Biochemist: The target is a DUF306 domain-containing protein from Rhodobacterales: MCLSPLCLALSATLGACAGDETLSGHGAREGTWRLSELDGAAFEARATLGFPAPGRISGDGPCNAFNGTQGAPYPWFQAEMLLSTRRACPDLQAENAYFRALTEMTLAEVQDDILILSNTDGREMVFQREAADQP

The starting binder is a nanobody, numbered sequentially: EVQLVESGGGLVQAGGSLRLSCAASGFTVSDALMDWYRQAPGKQRVVVASIGDEGQTSYSNSVKGRFTISRDNAKNTVYLQMNSLKPEDTAVYYCAALKDFFSASGEEYWGQGTQVTVSS

The predicted pose of the binder on its target:
């Protein structure tokens, strides 16, 4: 990839071969993103998303912590290999909706403190960066 | 000091099997998300198998059904059993640990890698 003549010419001026072409390299890396809306409706339970390393995602569903992969280059999105803890709580139906929606999203858009995930079937998740405690 | 040491790589014919080991020190493997990554020549490093702190496992589509990740807590070691190997599985395989499994800012540690070469 970085060995192409075009990539080599561009990388003489930039760190393009450093390799974070994913969402984490395009404004999402720091802080925690809280889901505020799912498909246009307020999401009442606490659900979060973070980007702890290139190609990784992590966070909290309403009941369980999770980790997974996201290797698609921005503006594409592909959450895969989700693992979670196995705790039951009253919000498990909301959690199942959250994890299912994450795996269905194929597009990402980030600007400042707003992250929107979406797909071509009309699904949409709107996240806001959590305030102050994690700039 | 955290250390991860991979072993078990080598040359194998297509259809064969290998078992990789990742011996960990400086932390307990059952407290972390443990991963096997691979990096084929000229490609990005990608995760192929993960095992969580409660033993939950996940696999990439390219290896599901052929690879099995496991853990021996007494030996503080993670394994990758690779069956039905294909030439496309040729890569350097890395063990990795994500100790802060539940937060967005977890620390990531890497082994040195072990080469797996699958001949046609």
């Amino acid at each position: 990839m970085c060995l192409s003549p075009l990539c080599l010419a561009l990388s003489a001026t930039l760190g393009a071969c450093a390799g974070d072409e994913t969402l984490s390299g395009h404004g999402a890396r720091e802080g925690t993103w809280r889901l505020s809306e799912l498909d246009g409706a307020a999401f009442e339970a606490r659900a979060t998303l973070g980007f702890p390393a290139p190609g990784r995602i992590s966070g909290d569903g309403p009941c369980n912590a999770f980790n997974g992969t996201q290797g698609a280059p921005y503006p594409w999105f592909q959450a895969e290999m989700l693992l979670s803890t196995r705790r039951a709580c009253p919000d498990l139906q909301a959690e199942n909706a959250y994890f299912r929606a994450l795996t269905e999203m194929t597009l990402a858009e980030v600007q400042d403190d707003i992250l929107i995930l979406s797909n071509t079937d009309g699904r949409e998740m709107v996240f806001q960066r959590e305030a102050a405690d994690q700039p | 000091e955290v250390q991860l040491v991979e072993s078990g790589g080598g040359l194998v014919q297509a259809g064969g099997s290998l078992r990789l080991s990742c011996a960990a020190s400086g932390f307990t493997v059952s407290d972390a998300l443990m991963d096997w990554y691979r990096q084929a020549p000229g490609k990005q490093r990608v995760v192929v198998a993960s095992i969580g702190d409660e033993g939950q496992t996940s696999y990439s589509n390219s290896v599901k059904g052929r690879f099995t990740i496991s853990r021996d807590n007494a030996k503080n070691t993670v394994y990758l059993q690779m069956n039905s190997l294909k030439p496309e599985d040729t890569a350097v395989y890395y063990c990795a640990a994500l100790k802060d499994f539940f937060s967005a800012s977890g620390e990531e540690y890497w082994g040195q890698g072990t080469q797996v070469t699958v001949s046609s």

Structural biologist: Every structure and binding effect here is computed rather than measured.

Biochemist: The first step is Leu33Arg, in the binder's CDR1. Is predicted binding increased, decreased or unchanged?

Structural biologist: The starting design has no reliable placement on the target, so Leu33's contacts are unknown. Predicted binding is about unchanged, and the placement stays uncertain. The start remains our reference, the best design so far, on which each step builds.

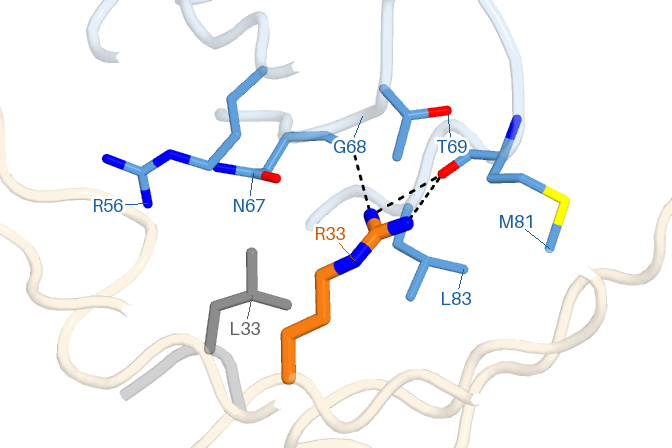
Leu33Arg near target Arg56, Asn67 and Leu83, with the old side chain gray, the new one orange and target residues blue. Here and below, any dashes link polar atoms that lie close in one sampled model; the text goes by what most predictions agree on, which may be fewer bonds.

Biochemist: Would Ala104Trp, in CDR3, disrupt binding?

Structural biologist: Alanine's partners are likewise unknown, but yes, binding is predicted to suffer. The indole may be too bulky, though no dependable structure supports that.

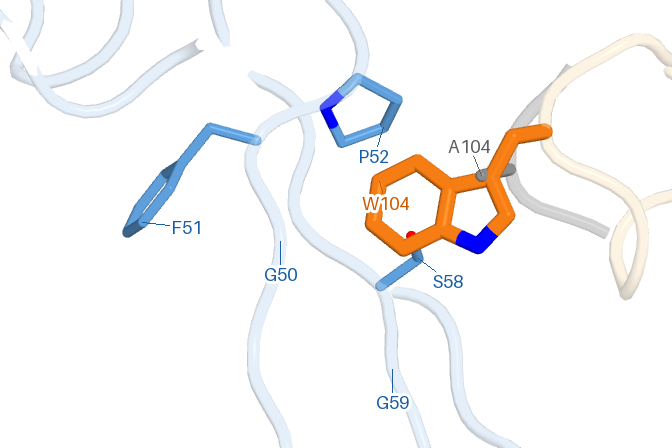
Ala104Trp near target Phe51, Pro52 and Ser58, with the old binder overlaid on the new pose.

Biochemist: How do you rate Gln56Leu, in CDR2?

Structural biologist: Harmful, by the prediction. Leucine's side chain cannot hydrogen-bond as glutamine's can, which may matter, but neither design docks convincingly.

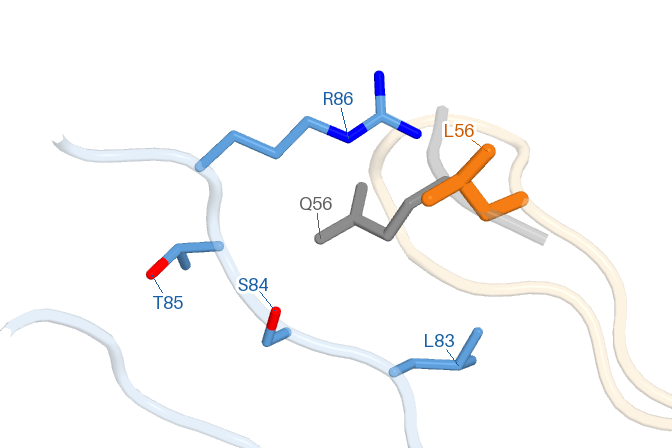
Gln56Leu near target Leu83, Ser84 and Thr85.

Biochemist: Does Phe101His, in CDR3, loosen the binder's hold?

Structural biologist: Yes, the predicted hold is reduced. Contacts remain unresolved, but a smaller, more polar ring might bury less hydrophobic surface.

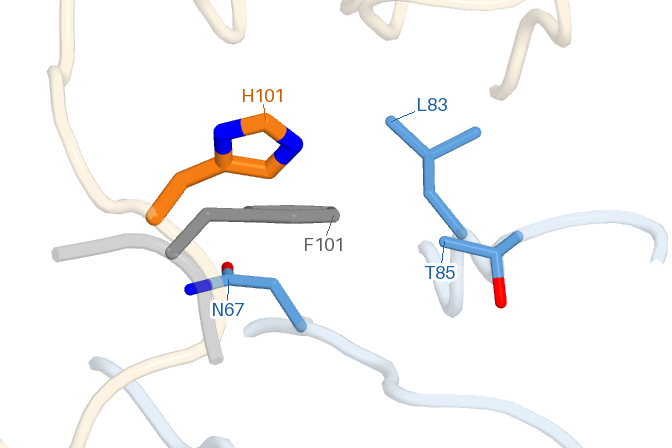
Phe101His beside target Asn67, Leu83 and Thr85.

Biochemist: Predict how Phe102Leu, next door, affects complex formation.

Structural biologist: It is predicted to be disfavored. An aliphatic side chain replaces an aromatic one, but without a trustworthy pose the cause is unclear.

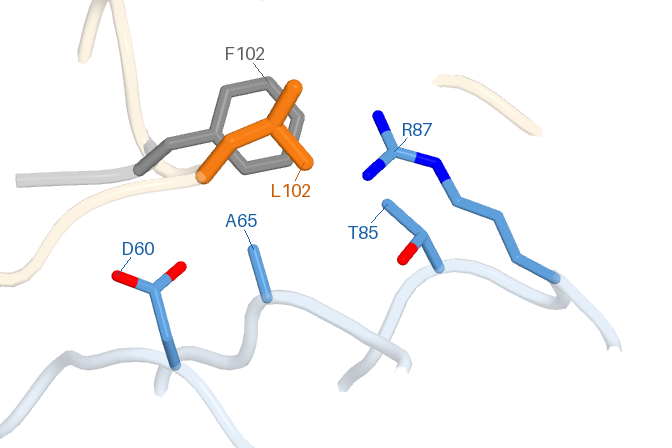
Phe102Leu near target Ala65, Thr85 and Arg87.

Biochemist: Classify the effect of Asp35Leu, in CDR1.

Structural biologist: Predicted binding decreases. Removing the negative charge could cost an electrostatic pairing, though neither model is firm enough to show one.

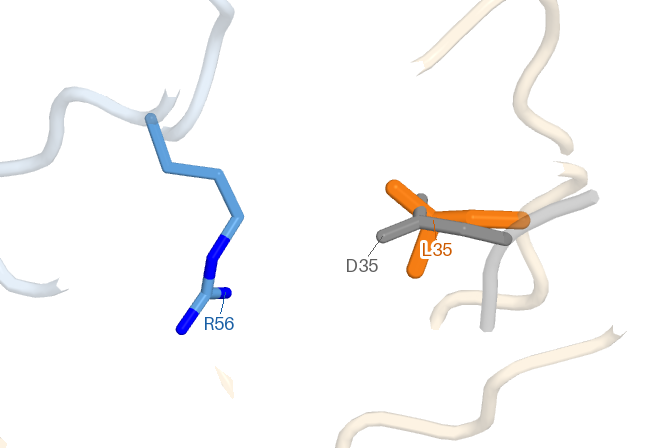
Asp35Leu beside target Arg56.

Biochemist: Would Ile51Tyr, in CDR2, disrupt binding?

Structural biologist: Yes, weaker binding is expected. There are no reliable contacts to explain it, and the reference is still the starting design.

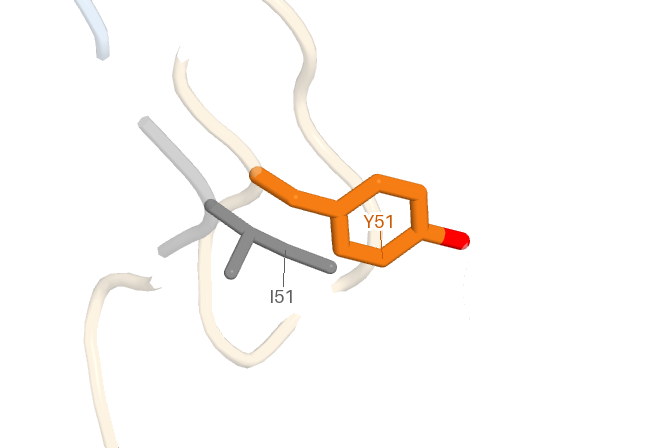
Ile51Tyr, with no target residue close enough to draw.

Biochemist: Rate Phe102Ser and Ser103Thr together, both in CDR3.

Structural biologist: Neither old residue has an assignable partner. The pair is predicted to be beneficial and becomes the reference. Binder Ser102 now grazes target Ala65, Thr85 and Arg87, while Thr103 brushes that same alanine. Shedding the large ring may let the loop settle, but neither mutation can be credited separately.

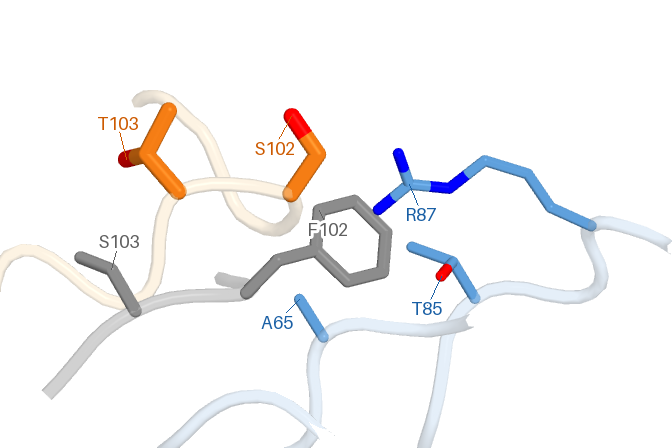
Phe102Ser and Ser103Thr near target Ala65, Thr85 and Arg87, with the old binder overlaid on the new pose.

Biochemist: Does Ala104His reduce the hold on the target?

Structural biologist: In this reference, Ala104 rests against target Gly59. The predicted hold becomes firmer, so histidine is kept. It lies against target Ser58, Gly59 and Ala65, hydrogen-bonding to Asp60 and the Gly59 backbone. Imidazole can both donate and accept hydrogen bonds, which probably suits this polar patch of strand.

Elsewhere, binder Glu54 gains contact with target Thr85 and a hydrogen bond to the Arg86 backbone, and the backbone of binder Phe101 bonds to target Asn67.

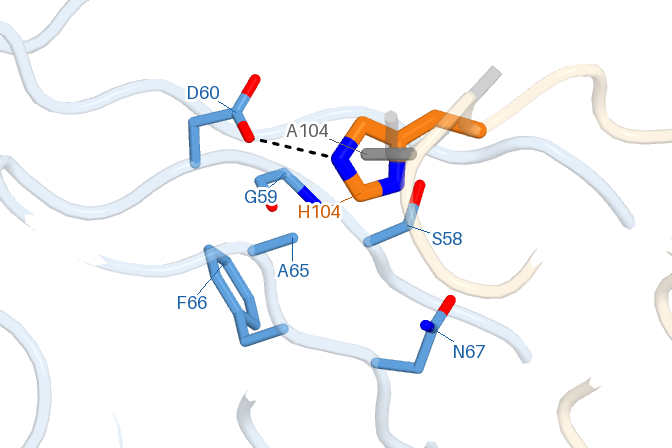
Ala104His among target Ser58, Gly59, Asp60 and Ala65.

Biochemist: What does Glu107Pro, in CDR3, do to complex formation?

Structural biologist: Glu107 has no lasting contact with the target. Complex formation is predicted to be strongly favored, making this the reference. Proline only skims target Ala53 and Arg56, while binder Ser58 gains a hydrogen bond to the backbone of target Met81. That seems little for so large a gain; proline may also restrict CDR3 to a shape that fits.

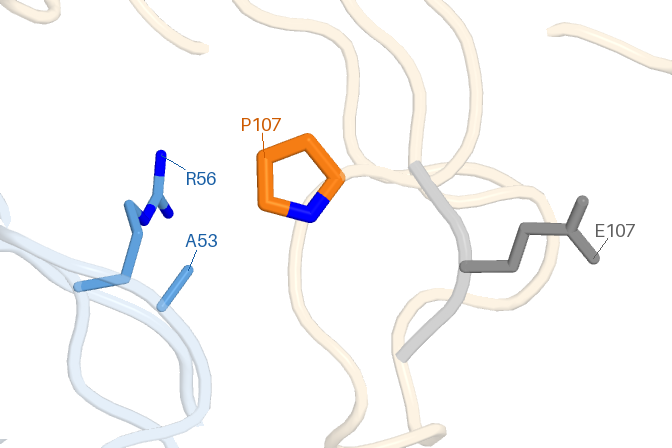
Glu107Pro near target Ala53 and Arg56, with the old binder overlaid on the new pose.

Biochemist: Do Phe101Gln and His104Tyr together increase binding, decrease it or leave it unchanged?

Structural biologist: Phe101 covers target Asn67, Leu83, Ser84 and Thr85, with its backbone bonded to Asn67. His104 sits on target Ser58, Gly59 and Asp60, bonding to the aspartate. Predicted binding decreases sharply, so the reference stands.

Gln101 hardly reaches the phenylalanine's four partners. Tyr104 shifts to target Pro52, Arg56, Ser58 and Asn67, hydrogen-bonding to Arg56. Binder Asn61 gains a bond to target Glu80, but binder Glu54 leaves target Thr85. The new bonds apparently cannot replace the lost packing and the Asp60 link, though the blame cannot be divided.

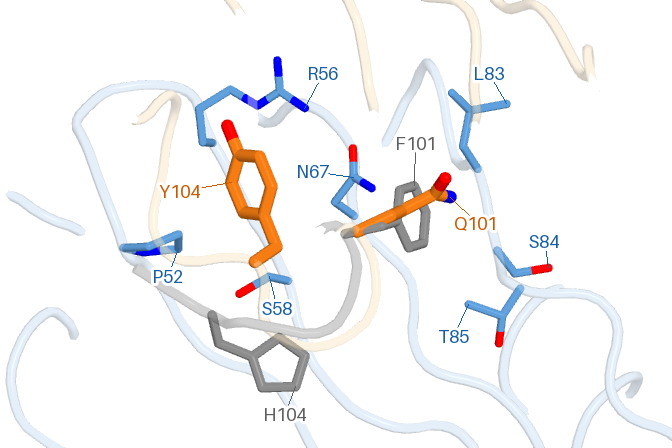
Phe101Gln and His104Tyr among target Pro52, Arg56, Asn67 and Leu83.

Biochemist: Would Ser105Lys, in CDR3, disrupt binding?

Structural biologist: Ser105 just brushes target Pro52, and no, modelled binding looks undisturbed. Lysine makes the same glancing contact, suggesting a position at the rim. The reference keeps serine.

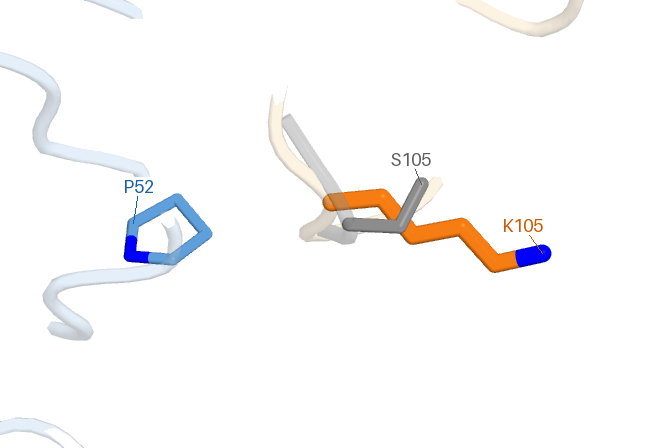
Ser105Lys beside target Pro52.

Biochemist: How would you rate the reversion His104Ala?

Structural biologist: Histidine spans target Ser58 to Asp60 and bonds to the latter. The mutation is predicted to be very harmful and is dropped. Alanine reaches only target Gly59, and binder Glu54 loses its contacts with target Thr85 and Arg86. Histidine therefore seems to steady the interface beyond its own patch.

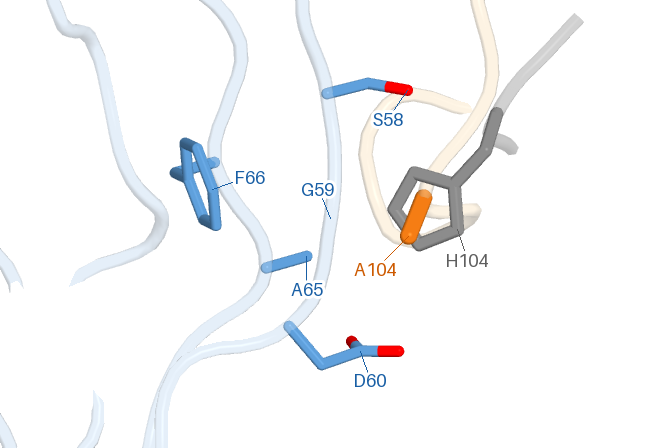
His104Ala facing target Ser58, Gly59 and Asp60.

Biochemist: Does Ser58Ala, in the binder's CDR2, weaken its hold?

Structural biologist: That serine lies against target Met81 and Leu83 and hydrogen-bonds to the Met81 backbone. The predicted hold is essentially unaffected, and the reference stays. Alanine keeps both packing contacts without the bond, which perhaps only repaid the cost of taking the hydroxyl out of water.

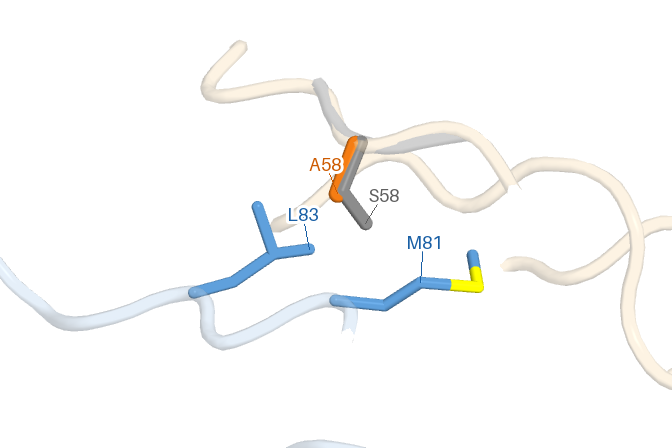
Binder Ser58Ala beside target Met81 and Leu83.

Biochemist: Predict the outcome of Ser58Ala combined with Lys99Pro, in CDR3.

Structural biologist: Binder Ser58 has those same contacts, and Lys99 has no persistent target partner. Complex formation is predicted to be favored, and both mutations enter the reference. Ala58 again meets target Met81 and Leu83, while Pro99 makes no steady contact. Since Ser58Ala alone is neutral, proline seems to make the difference, by itself or with the alanine. The contacts don't explain it; a stiffer loop might.

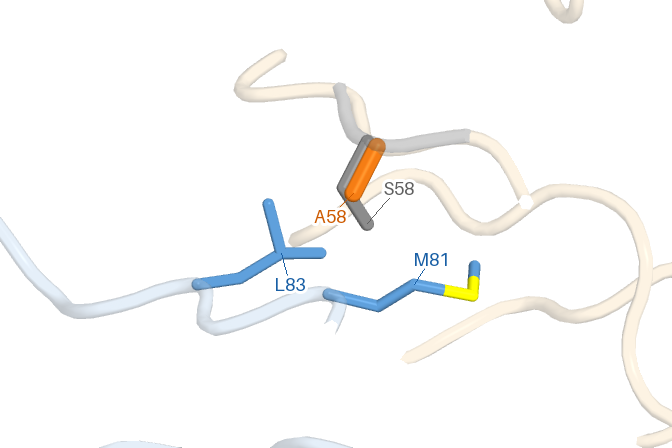
The Ser58Ala mutation of this pair, beside target Met81 and Leu83.

Biochemist: Classify the effect of Leu33Tyr with Ser102Tyr.

Structural biologist: Leu33 leans on target Asn67, and Ser102 lightly touches target Ala65, Thr85 and Arg87. Predicted binding is greatly decreased, so neither is kept.

Tyr33 hydrogen-bonds to target Arg56 and presses against it, Asn67 and Leu83. Tyr102 lies on target Ala65 and Thr85. Binder Tyr37 also bonds to target Arg56 and binder Phe101 reaches target Ala65, but binder Glu54 loses target Thr85. One or both rings may push the binder out of its better alignment despite the added contacts.

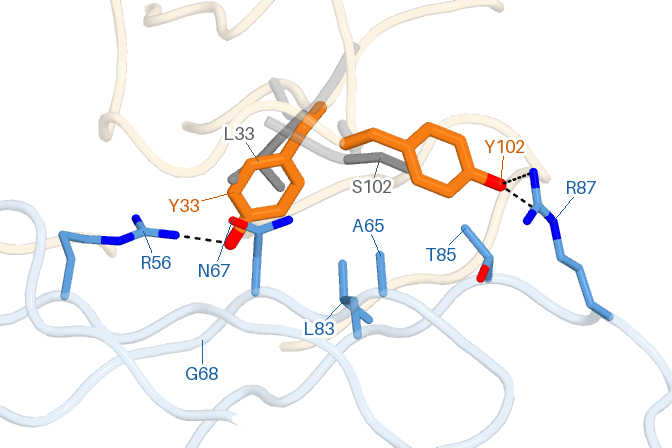
Leu33Tyr and Ser102Tyr among target Arg56, Ala65, Asn67 and Thr85.

Biochemist: Would His104Gly disrupt binding?

Structural biologist: Here histidine nestles against target Ser58, Asp60 and the Gly59 backbone, hydrogen-bonding to all three. Yes, binding is predicted to be severely disrupted. Glycine offers only a bond from its backbone to target Ser58. As with alanine, losing the imidazole's network is the likely cause, and extra flexibility may add to it.

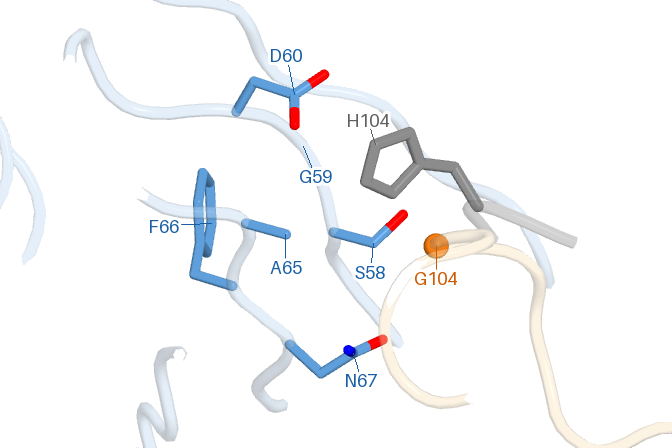
His104Gly facing target Ser58, Gly59 and Asp60.

Biochemist: Which design is best overall?

Structural biologist: The one carrying Ser58Ala, Lys99Pro, Phe102Ser, Ser103Thr, Ala104His and Glu107Pro. It has a confidently modelled interface and is predicted to bind far better than the start: EVQLVESGGGLVQAGGSLRLSCAASGFTVSDALMDWYRQAPGKQRVVVASIGDEGQTAYSNSVKGRFTISRDNAKNTVYLQMNSLKPEDTAVYYCAALPDFSTHSGPEYWGQGTQVTVSS

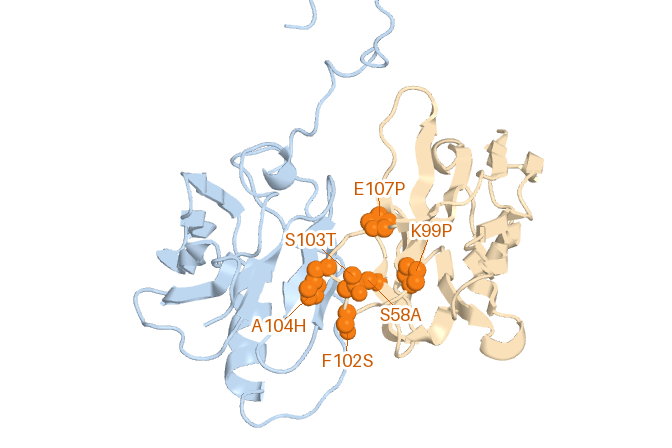
The final complex, with the target pale blue, the binder pale orange and side chains that differ from the start as orange spheres.

Biochemist: So what does this target want from a binder?

Structural biologist: The predictions favor two anchors in CDR3. Histidine at 104 hydrogen-bonds along target Ser58, Gly59 and Asp60. Phenylalanine at 101 covers target Phe66, Asn67 and Leu83 to Thr85, with its backbone bonded to Asn67.

Around them, the models favor an acid at binder position 35, forming a salt bridge with target Arg56, and polar Glu54 and Gln56, which bond to the backbones of target Arg86 and Ser84 respectively. Compact nonpolar side chains complete the surface: Leu33 on target Asn67, Ala58 on target Met81 and Leu83, and framework Val47 on target Arg56, Thr69 and Met81. Prolines at 99 and 107 and the Ser102 and Thr103 pair are also favored, perhaps for shaping CDR3.

The predictions argue against alanine, glycine or tryptophan at 104, histidine at 101, leucine at 35, 56 or 102, and tyrosine at 51. They also disfavor Gln101 paired with Tyr104, and tyrosines at 33 and 102 together, even though both pairs add new contacts.